Designing a helical minibinder against Srp19

The target was Srp19 from Nitrososphaerota, a protein of the signal recognition particle, and the sequence used may represent a single domain of it.

Target sequence: MKDYDHVIVWLDYFNKNLSRSQGRRLNKEYSVPSPMLDDLSAAAKMAGYTVHSTNNMVRHPRRSNQKSGYIVIPKAGPKTRVLYRIAPKLVRVANRSKKSRPVGLKN

Starting minibinder, 85 residues: SLFDSLMAPYEYVFDVVEELLDALRKNPEVSEGERKRRYRSVIRSVLRRAPKEYFEDMEDLMINLARDYEDEEFVRVVREVFSEQ

Here is the predicted structure of the unmutated complex.
Amino acid sequence: MKDYDHVIVWLDYFNKNLSRSQGRRLNKEYSVPSPMLDDLSAAAKMAGYTVHSTNNMVRHPRRSNQKSGYIVIPKAGPKTRVLYRIAPKLVRVANRSKKSRPVGLKN
Amino acid sequence: SLFDSLMAPYEYVFDVVEELLDALRKNPEVSEGERKRRYRSVIRSVLRRAPKEYFEDMEDLMINLARDYEDEEFVRVVREVFSEQ
């Protein structure tokens, strides 16, 4: 096994709205509904990984507001361990994004 | 904290299963019978620690980890043990 290979981490791996056959790789407890690429990138950085690149892909052009994509990180062990280290950070980041409210926006 | 508690069964899998898979990859001279005995032992230790409602997730985790190590024998043994449940 080459230690310098990169790992591609897909948004779909963490998508609570997908079945495992559709691409989810973690149980629903460690998945988020409609995950966002920026949140995945932030979660990977919080887990201690360097994010080499991101790639934003729209899987279905007619699905509104659903985005897919992936990030590329250096391989630092088995992919499964990488996913399980990122998942709790992603849940945390996604929850903060959903609970955020504009502050000081008044008309 | 709360997520640390929820992740504890999964951390155990990484602590014992990944270590075994890596050790056996580095020691190809271990006999097939001894490999199977160690595989079954570690899987049973996971099942003793995990709540029963997590068994399907534990099976998926162990299979995915086995594939990352290219250990098809472990995949087969995981499926055998879980079919006995």
């Amino acid at each position: 096994m080459k230690d310098y290979d990169h790992v591609i981490v897909w948004l779909d791996y963490f998508n609570k709205n997908l079945s495992r056959s559709q691409g989810r790789r973690l149980n629903k407890e460690y998945s988020v509904p409609s995950p966002m690429l920026d949140d995945l990138s932030a979660a990977a950085k919080m887990a201690g990984y360097t994010v080499h690149s991101t790639n934003n892909m729209v899987r279905h052009p007619r699905r509104s507001n659903q985005k897919s994509g992936y990030i590329v990180i250096p391989k630092a062990g088995p992919k499964t361990r990488v996913l399980y280290r990122i998942a709790p950070k992603l849940v945390r980041v996604a929850n903060r994004s959903k609970k955020s409210r504009p502050v000081g926006l008044k008309n | 904290s709360l997520f640390d508690s929820l992740m504890a069964p999964y951390e155990y899998v990484f602590d014992v299963v990944e270590e075994l898979l890596d050790a056996l990859r580095k020691n190809p001279e271990v006999s097939e019978g001894e490999r199977k005995r160690r595989y079954r032992s570690v899987i049973r230790s996971v099942l003793r620690r995990a709540p029963k409602e997590y068994f399907e997730d534990m099976e998926d985790l162990m299979i995915n980890l086995a594939r990352d190590y290219e250990d098809e024998e472990f995949v087969r043994v995981v499926r055998e043990v879980f079919s006995e449940q």

The site combined helical target residues (R20, K79, T80, R81, Y84, P88 and V91) with loop residues (R25, N27, E29, Y30 and P78), offering positive charges alongside aromatic and other nonpolar surfaces. The starting binder met it with helices 1 and 3. All structures and binding outcomes described here came from computational prediction, not from measurement.

At each step, a script made one or two substitutions in the parent sequence, meaning the best design up to that point, and the variant was compared with that parent.

1. S5R and Y10L, both in helix 1, together outperformed the starting design in silico and were carried forward. Position 5 had no lasting contact with the target as either residue. Binder Y10 had hydrogen-bonded to target N27 and rested against Y30 and Y84, whereas the smaller leucine kept only Y84. Binder E11 and D15 gained salt bridges to target R85 and R81, respectively, while L6 and M7 lost interactions with target Y30, and D57 its bridge to target R20. Helix 1 may have settled closer to the target's arginines, but neither substitution could be credited alone.

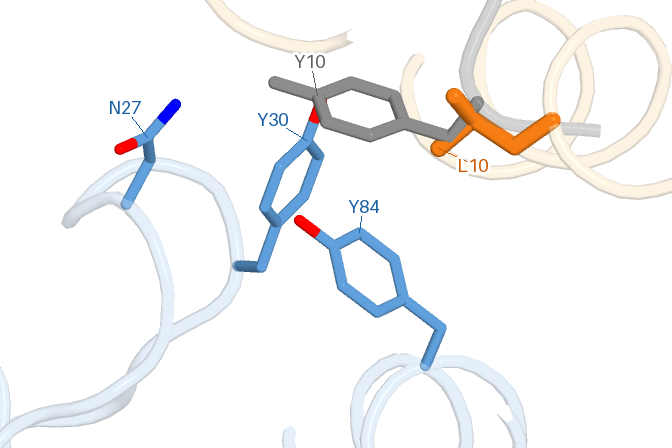
Y10L with target N27, Y30 and Y84; in the close-ups, the old side chain is gray, the new one orange and target residues blue. These views use one predicted model apiece and draw its polar contacts as dashes; the discussion ignores those that don't recur across predictions.

2. L24F, in helix 1, underperformed the parent sequence by a wide margin in silico and was discarded. The leucine had made no persistent contact with the target, yet the variant could not be placed with confidence. Interface contacts did not explain this; possibly the bulky ring disturbed the binder's own fold.

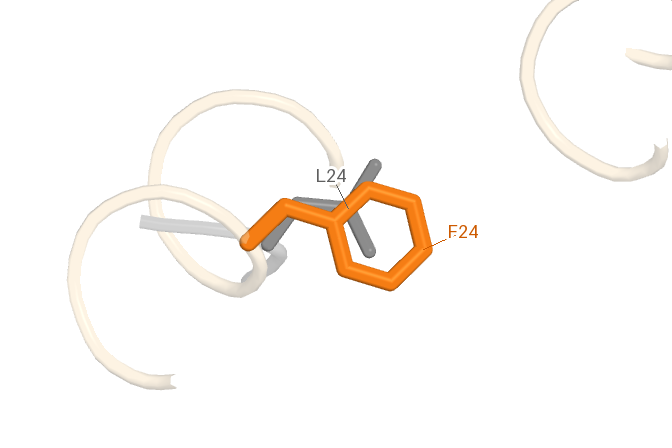
L24F laid onto the earlier design's pose, with no target residue near enough to draw.

3. With D57L in helix 3, the variant matched the parent sequence in silico and was not adopted. The aspartate had hydrogen-bonded to target N27 and Y30 and leaned on Y30, but it also lay near the like charge of target E29. Leucine touched target Y84 instead. Relief from repulsion and a new nonpolar contact may have balanced the lost hydrogen bonds.

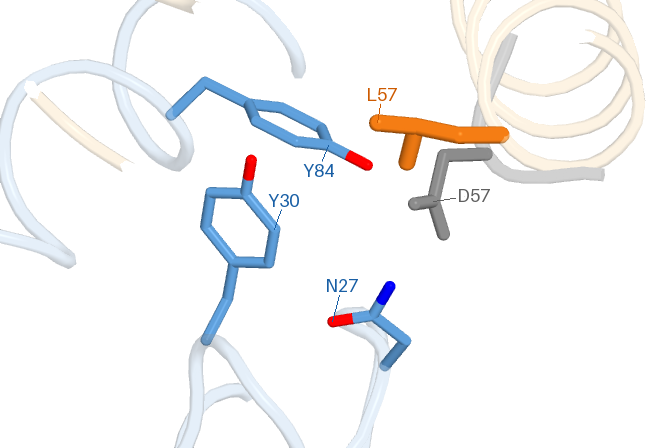
D57L with target N27, Y30 and Y84.

4. Y54R, also in helix 3, outperformed the parent sequence in silico and was kept. The tyrosine had not engaged the target consistently, but the long, flexible arginine reached a hydrogen bond with target Y30. Binder M7 also regained contact with Y30, and binder L65 with target T80. The new bond plausibly helped seat both helices.

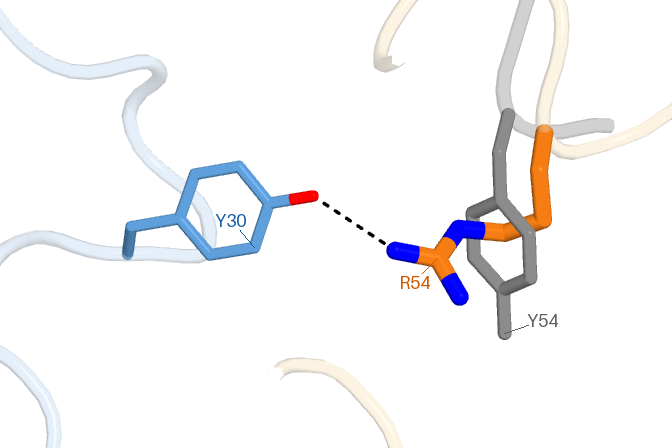
Y54R with target Y30.

5. Combining L10K in helix 1 with L65F in helix 3 gave a variant that underperformed heavily in silico and was dropped. Lysine retained target Y84 and added contact and a hydrogen bond with Y30, while F65 covered target P78 and T80 as leucine had. Binder R54 traded its bond to Y30 for a salt bridge with target E29, and binder F14 gained a backbone hydrogen bond to target R81. However, binder E18 lost its packing against R81, and binder R67 approached the like-charged target R25. That repulsion, a lysine charge among aromatic rings or crowding at position 65 could each have outweighed the new bonds.

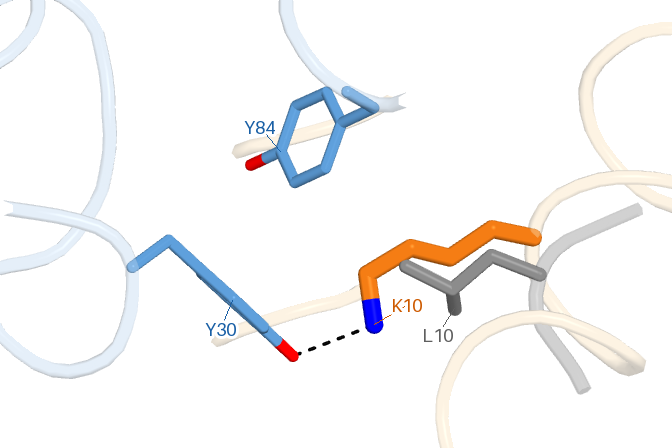
L10K with target Y30 and Y84.

6. Y69F, in helix 3, underperformed in silico, so the tyrosine stayed. Both rings lay against target P78, and phenylalanine also reached target M1. The contacts did not account for the decline, since the deleted hydroxyl had shown no hydrogen bond to the target.

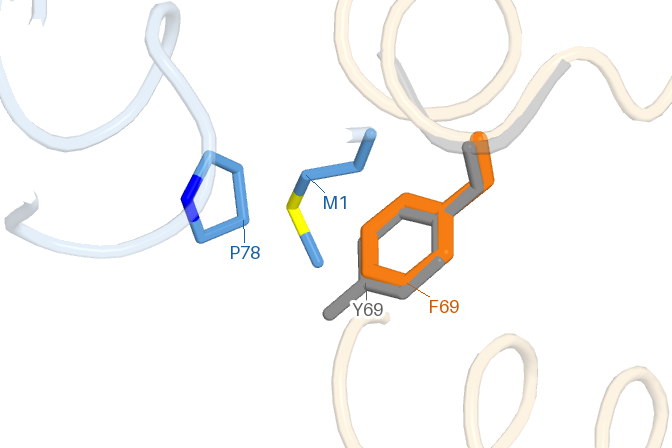
Y69F with target M1 and P78.

7. The helix 1 pair F3M and L6N underperformed the parent sequence in silico and was set aside. Binder F3 had spanned target Y30, P88 and V91, and methionine held on to Y30 and P88 only. Binder L6 had rested on Y30, which the polar asparagine merely grazed. Thinner nonpolar coverage was a likely cause, although the two effects were not separated.

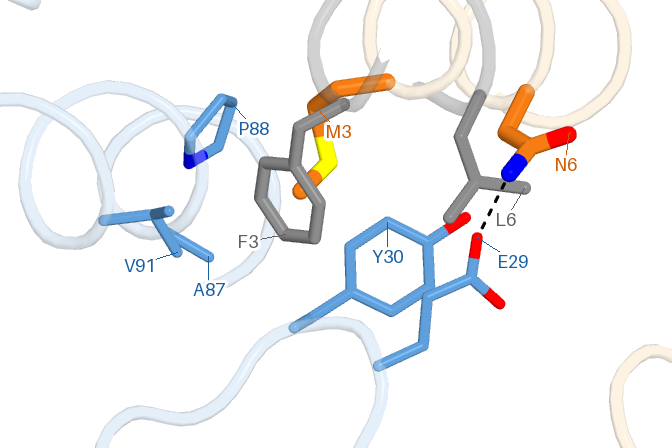
F3M and L6N with target E29, Y30, A87, P88 and V91.

8. E18N in helix 1 and L65A in helix 3 together underperformed severely in silico and were rejected. No reliable binding arrangement emerged. In the parent sequence, E18 had lain against target P78 and R81 and formed a salt bridge with R81, while L65 covered target P78 and T80. Asparagine lacks the charge and alanine most of the bulk, so the pair probably stripped support from both sides of P78.

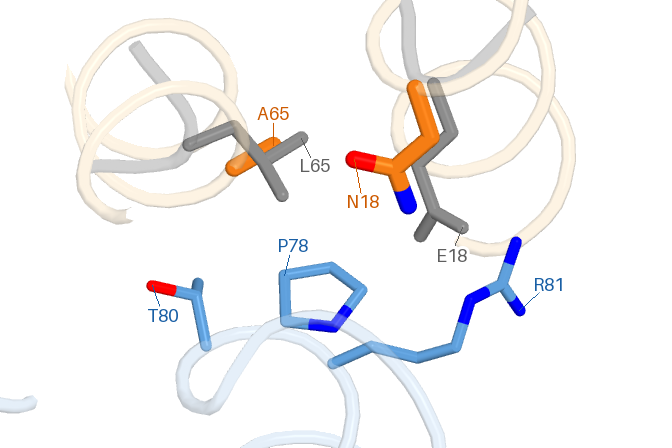
E18N and L65A laid onto the earlier design's pose, with target P78, T80 and R81.

9. L10Y in helix 1, paired with D57E in helix 3, greatly underperformed in silico and was not retained. The position of the binder became uncertain. L10 had touched target Y84, and D57 had hydrogen-bonded to target N27 and Y30. Tyrosine had been accommodated at position 10 in the starting design, so the longer acid near target E29 was a suspect, as was crowding around Y30 now that binder R54 was present. Neither idea was tested separately.

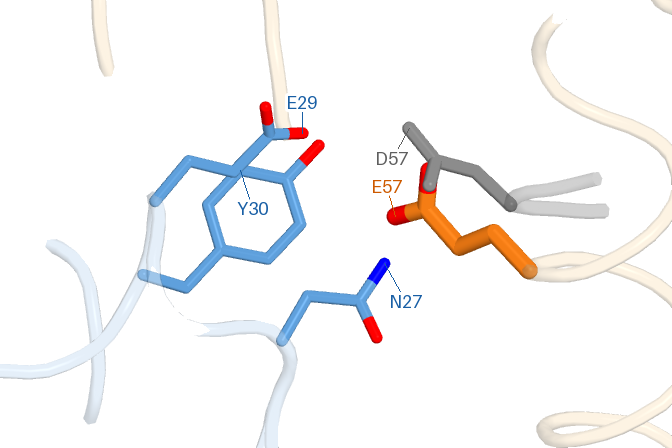
D57E with target N27, E29 and Y30.

10. A variant carrying D15S in helix 1 and D68E in helix 3 also underperformed drastically in silico, leaving the parent sequence unchanged. It had no dependable docked structure. Binder D15 had formed a salt bridge with target R81, which serine cannot do. Binder D68 had bridged to target R25, touched P78 and hydrogen-bonded to T80 and to the backbone of K79 and T80. Removing one acid while lengthening another may have unsettled both helices at once.

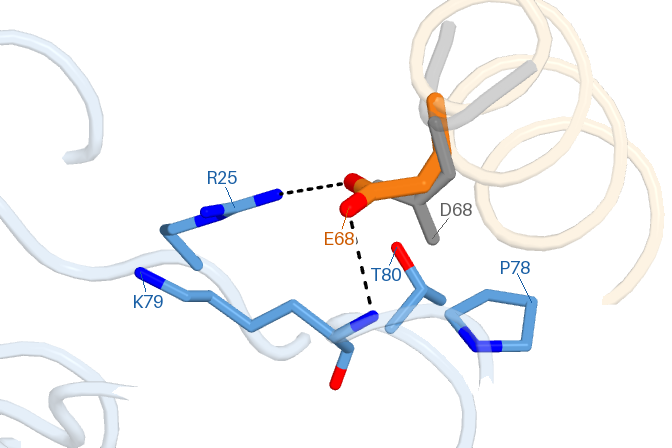
D68E with target R25, P78, K79 and T80.

11. On its own, R54M in helix 3 underperformed sharply in silico, and arginine was retained. The prediction did not settle on a trustworthy complex. Methionine is long and flexible but cannot replace the arginine's hydrogen bond to target Y30. That loss probably mattered, though it was an incomplete explanation, because earlier designs with Y54 had docked without the bond.

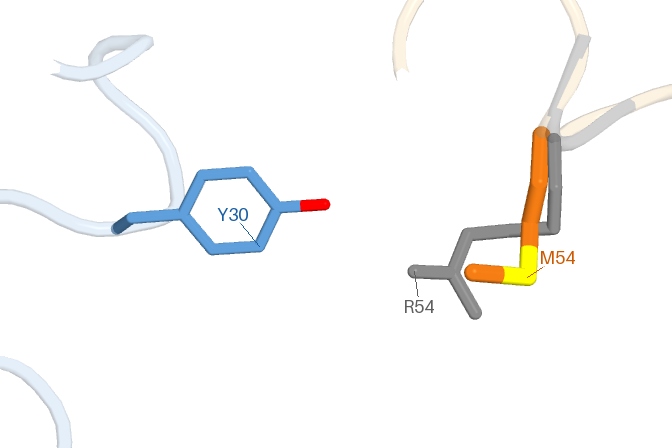
R54M laid onto the earlier design's pose, with target Y30.

12. L61V and N64Q, close together in helix 3, outperformed in silico, and this variant became the parent sequence. Valine preserved the contact with target Y84 using a smaller side chain. Binder N64 had simply rested against target T80. Q64 kept that contact, hydrogen-bonded to T80 through its own backbone, and formed hydrogen bonds with target R25, including its backbone. Glutamine's extra methylene offered a plausible route to that loop, but the valine may have contributed too.

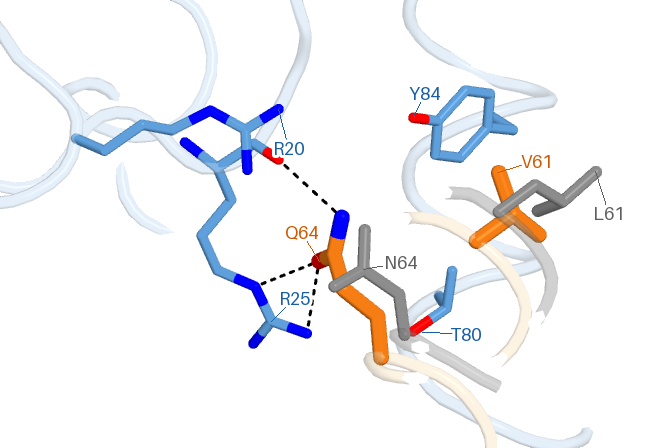
N64Q and L61V with target R20, R25, T80 and Y84.

13. F3M in helix 1 with D57L in helix 3 performed on a par with the parent sequence in silico and was not taken forward. Methionine kept the phenylalanine's contacts with target P88 and V91 and added Y30. Leucine lay against target N27 and Y30 where aspartate had made hydrogen bonds. As in step 3, position 57 appeared able to exchange polar bonding for nonpolar contact.

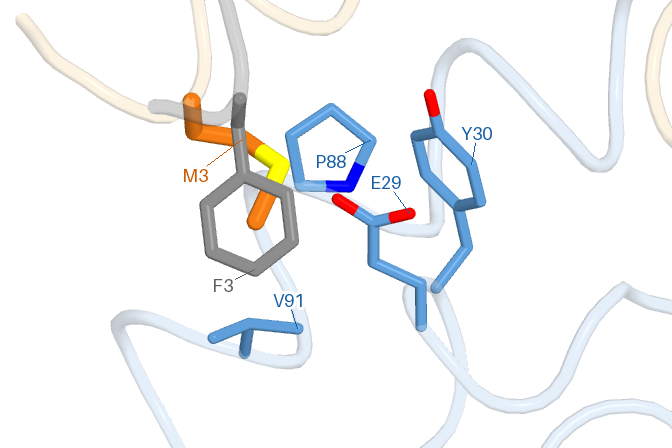
F3M with target E29, Y30, P88 and V91.

14. E32R, in helix 2, made no appreciable difference in silico, and the glutamate remained. Neither side chain maintained contact with the target, which probably explained why even a charge reversal was tolerated.

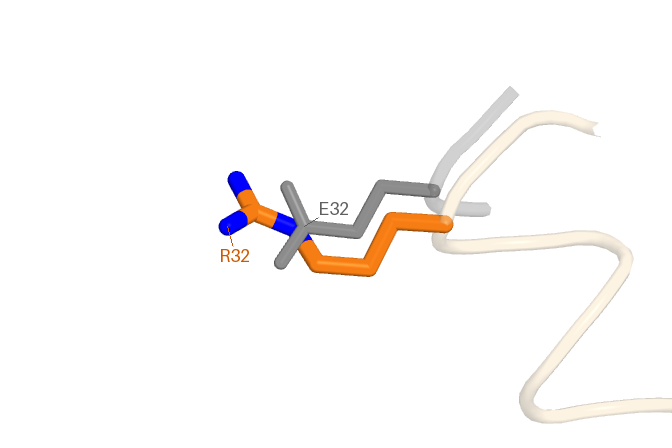
E32R, with no target residue near enough to draw.

15. Together, L6Y and E18D in helix 1 underperformed by a large margin in silico and were abandoned. Tyrosine kept the leucine's contact with target Y30 and added contact and a hydrogen bond with target E29. Aspartate preserved the salt bridge to target R81 but no longer reached P78. The shorter acid may have left the proline less covered, or the larger ring may have shifted the helix; keeping the charge was evidently not enough for this pair.

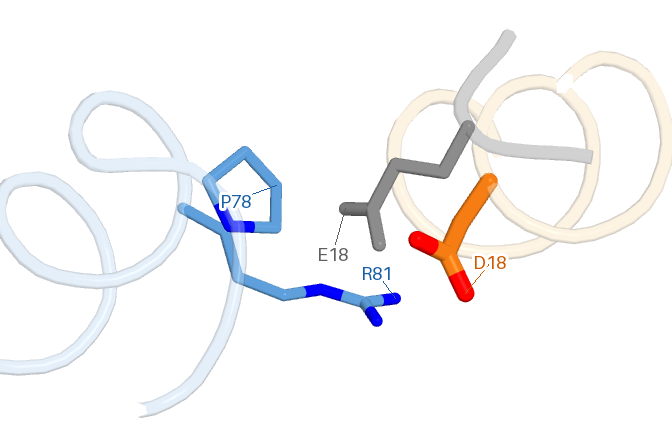
E18D with target P78 and R81.

16. The single substitution D68N, in helix 3, underperformed severely in silico and was rejected. No convincing bound arrangement was found, although asparagine is nearly the same size as aspartate. The aspartate had formed a salt bridge with target R25, nestled against P78 and K79, and hydrogen-bonded to T80 and the backbone of K79 and T80. Backbone NH groups at the start of a helix suit a negatively charged acceptor, so losing the charge probably undermined both this cap and the bridge.

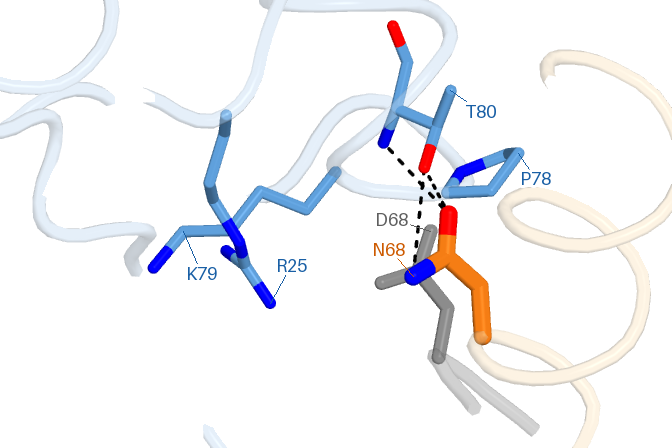
D68N with target R25, P78, K79 and T80.

17. D68E, now made alone, underperformed in silico, though less severely, and was not kept. Glutamate preserved the contacts and hydrogen bonds around target P78, K79 and T80 but lost the salt bridge to R25. Binder D60 gained a hydrogen bond to target Y84, while binder L6 left target Y30. Taken with step 16, this suggested that charge sustained the helix cap, while aspartate's shorter length let it engage R25 as well.

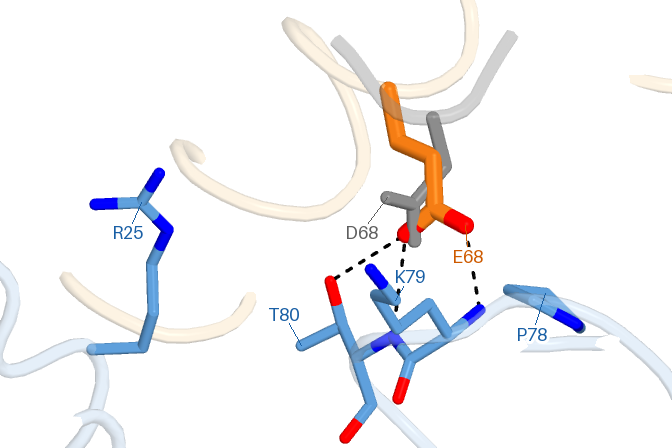
D68E with target R25, P78, K79 and T80.

18. F3Y in helix 1 and R54M in helix 3 jointly underperformed to a large degree in silico and were discarded. Tyrosine kept target P88 but exchanged V91 for Y30, while methionine only brushed Y30, without the arginine's hydrogen bond. Binder D57 also lost its hold on Y30, and binder M7 left target Y84. Since R54M alone had been very damaging in step 11, it could have accounted for the result, leaving the effect of F3Y unclear.

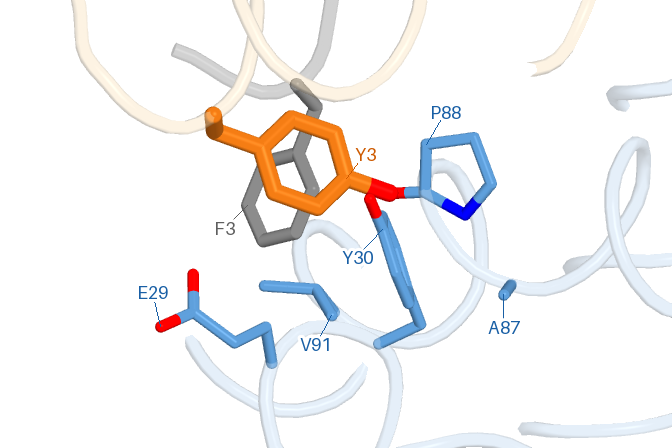
F3Y with target E29, Y30, A87, P88 and V91.

19. F3M in helix 1, combined with M58I in helix 3, outperformed the parent sequence in silico and was adopted. Methionine at position 3 touched target P88 and V91, just as phenylalanine had, and neither residue at position 58 had a sustained target contact. The contacts therefore did not explain the gain. F3M had brought no improvement alongside D57L, hinting that isoleucine helped within the binder, but neither substitution was tested alone.

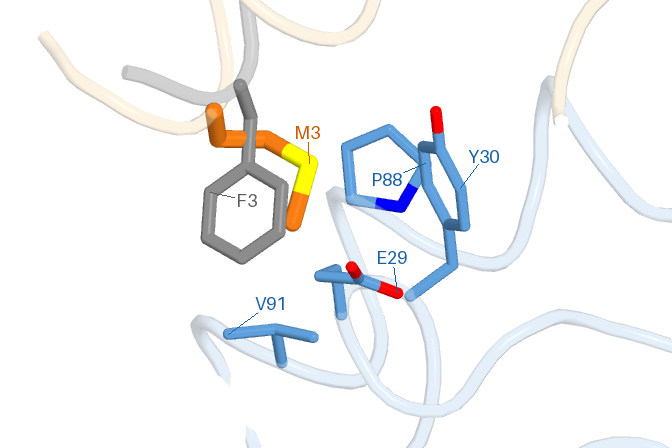
F3M with target E29, Y30, P88 and V91.

The step 19 variant was the best design overall. It carried F3M, S5R, Y10L, Y54R, M58I, L61V and N64Q, far outperformed the starting design in silico, and had a confidently predicted interface.

Final sequence: SLMDRLMAPLEYVFDVVEELLDALRKNPEVSEGERKRRYRSVIRSVLRRAPKERFEDIEDVMIQLARDYEDEEFVRVVREVFSEQ

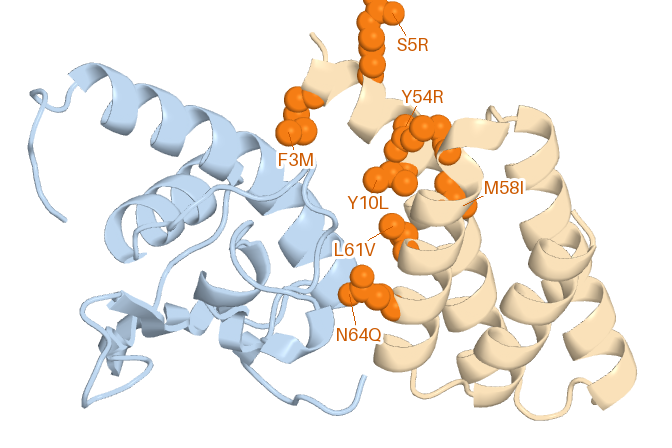
The final complex, with the target pale blue, the binder pale orange and side chains that differ from the start shown as orange spheres.

For this target, the predictions favored acids facing the basic residues. The clearest preference was aspartate at binder position 68, which capped the target helix at K79 and T80 and paired with R25. Binder E11, D15 and E18 gathered around target R81, and binder D60 met target R20. Among the polar contacts, the favored design had arginine at 54 to reach target Y30 and glutamine at 64 to reach target R25. Position 57 accepted aspartate or leucine.

The predictions also favored close nonpolar coverage: binder M3 on target P88 and V91; binder L6, M7, L10, F14 and V61 across target Y30 and Y84; and binder L65 and Y69 at target P78. They argued against neutralizing or lengthening D68, and against methionine at 54 or phenylalanine at 24 or 69. Shortening E18, resizing L65, replacing L6 with asparagine or tyrosine, and introducing K10 or E57 also appeared unfavorable, although that evidence came only from paired substitutions.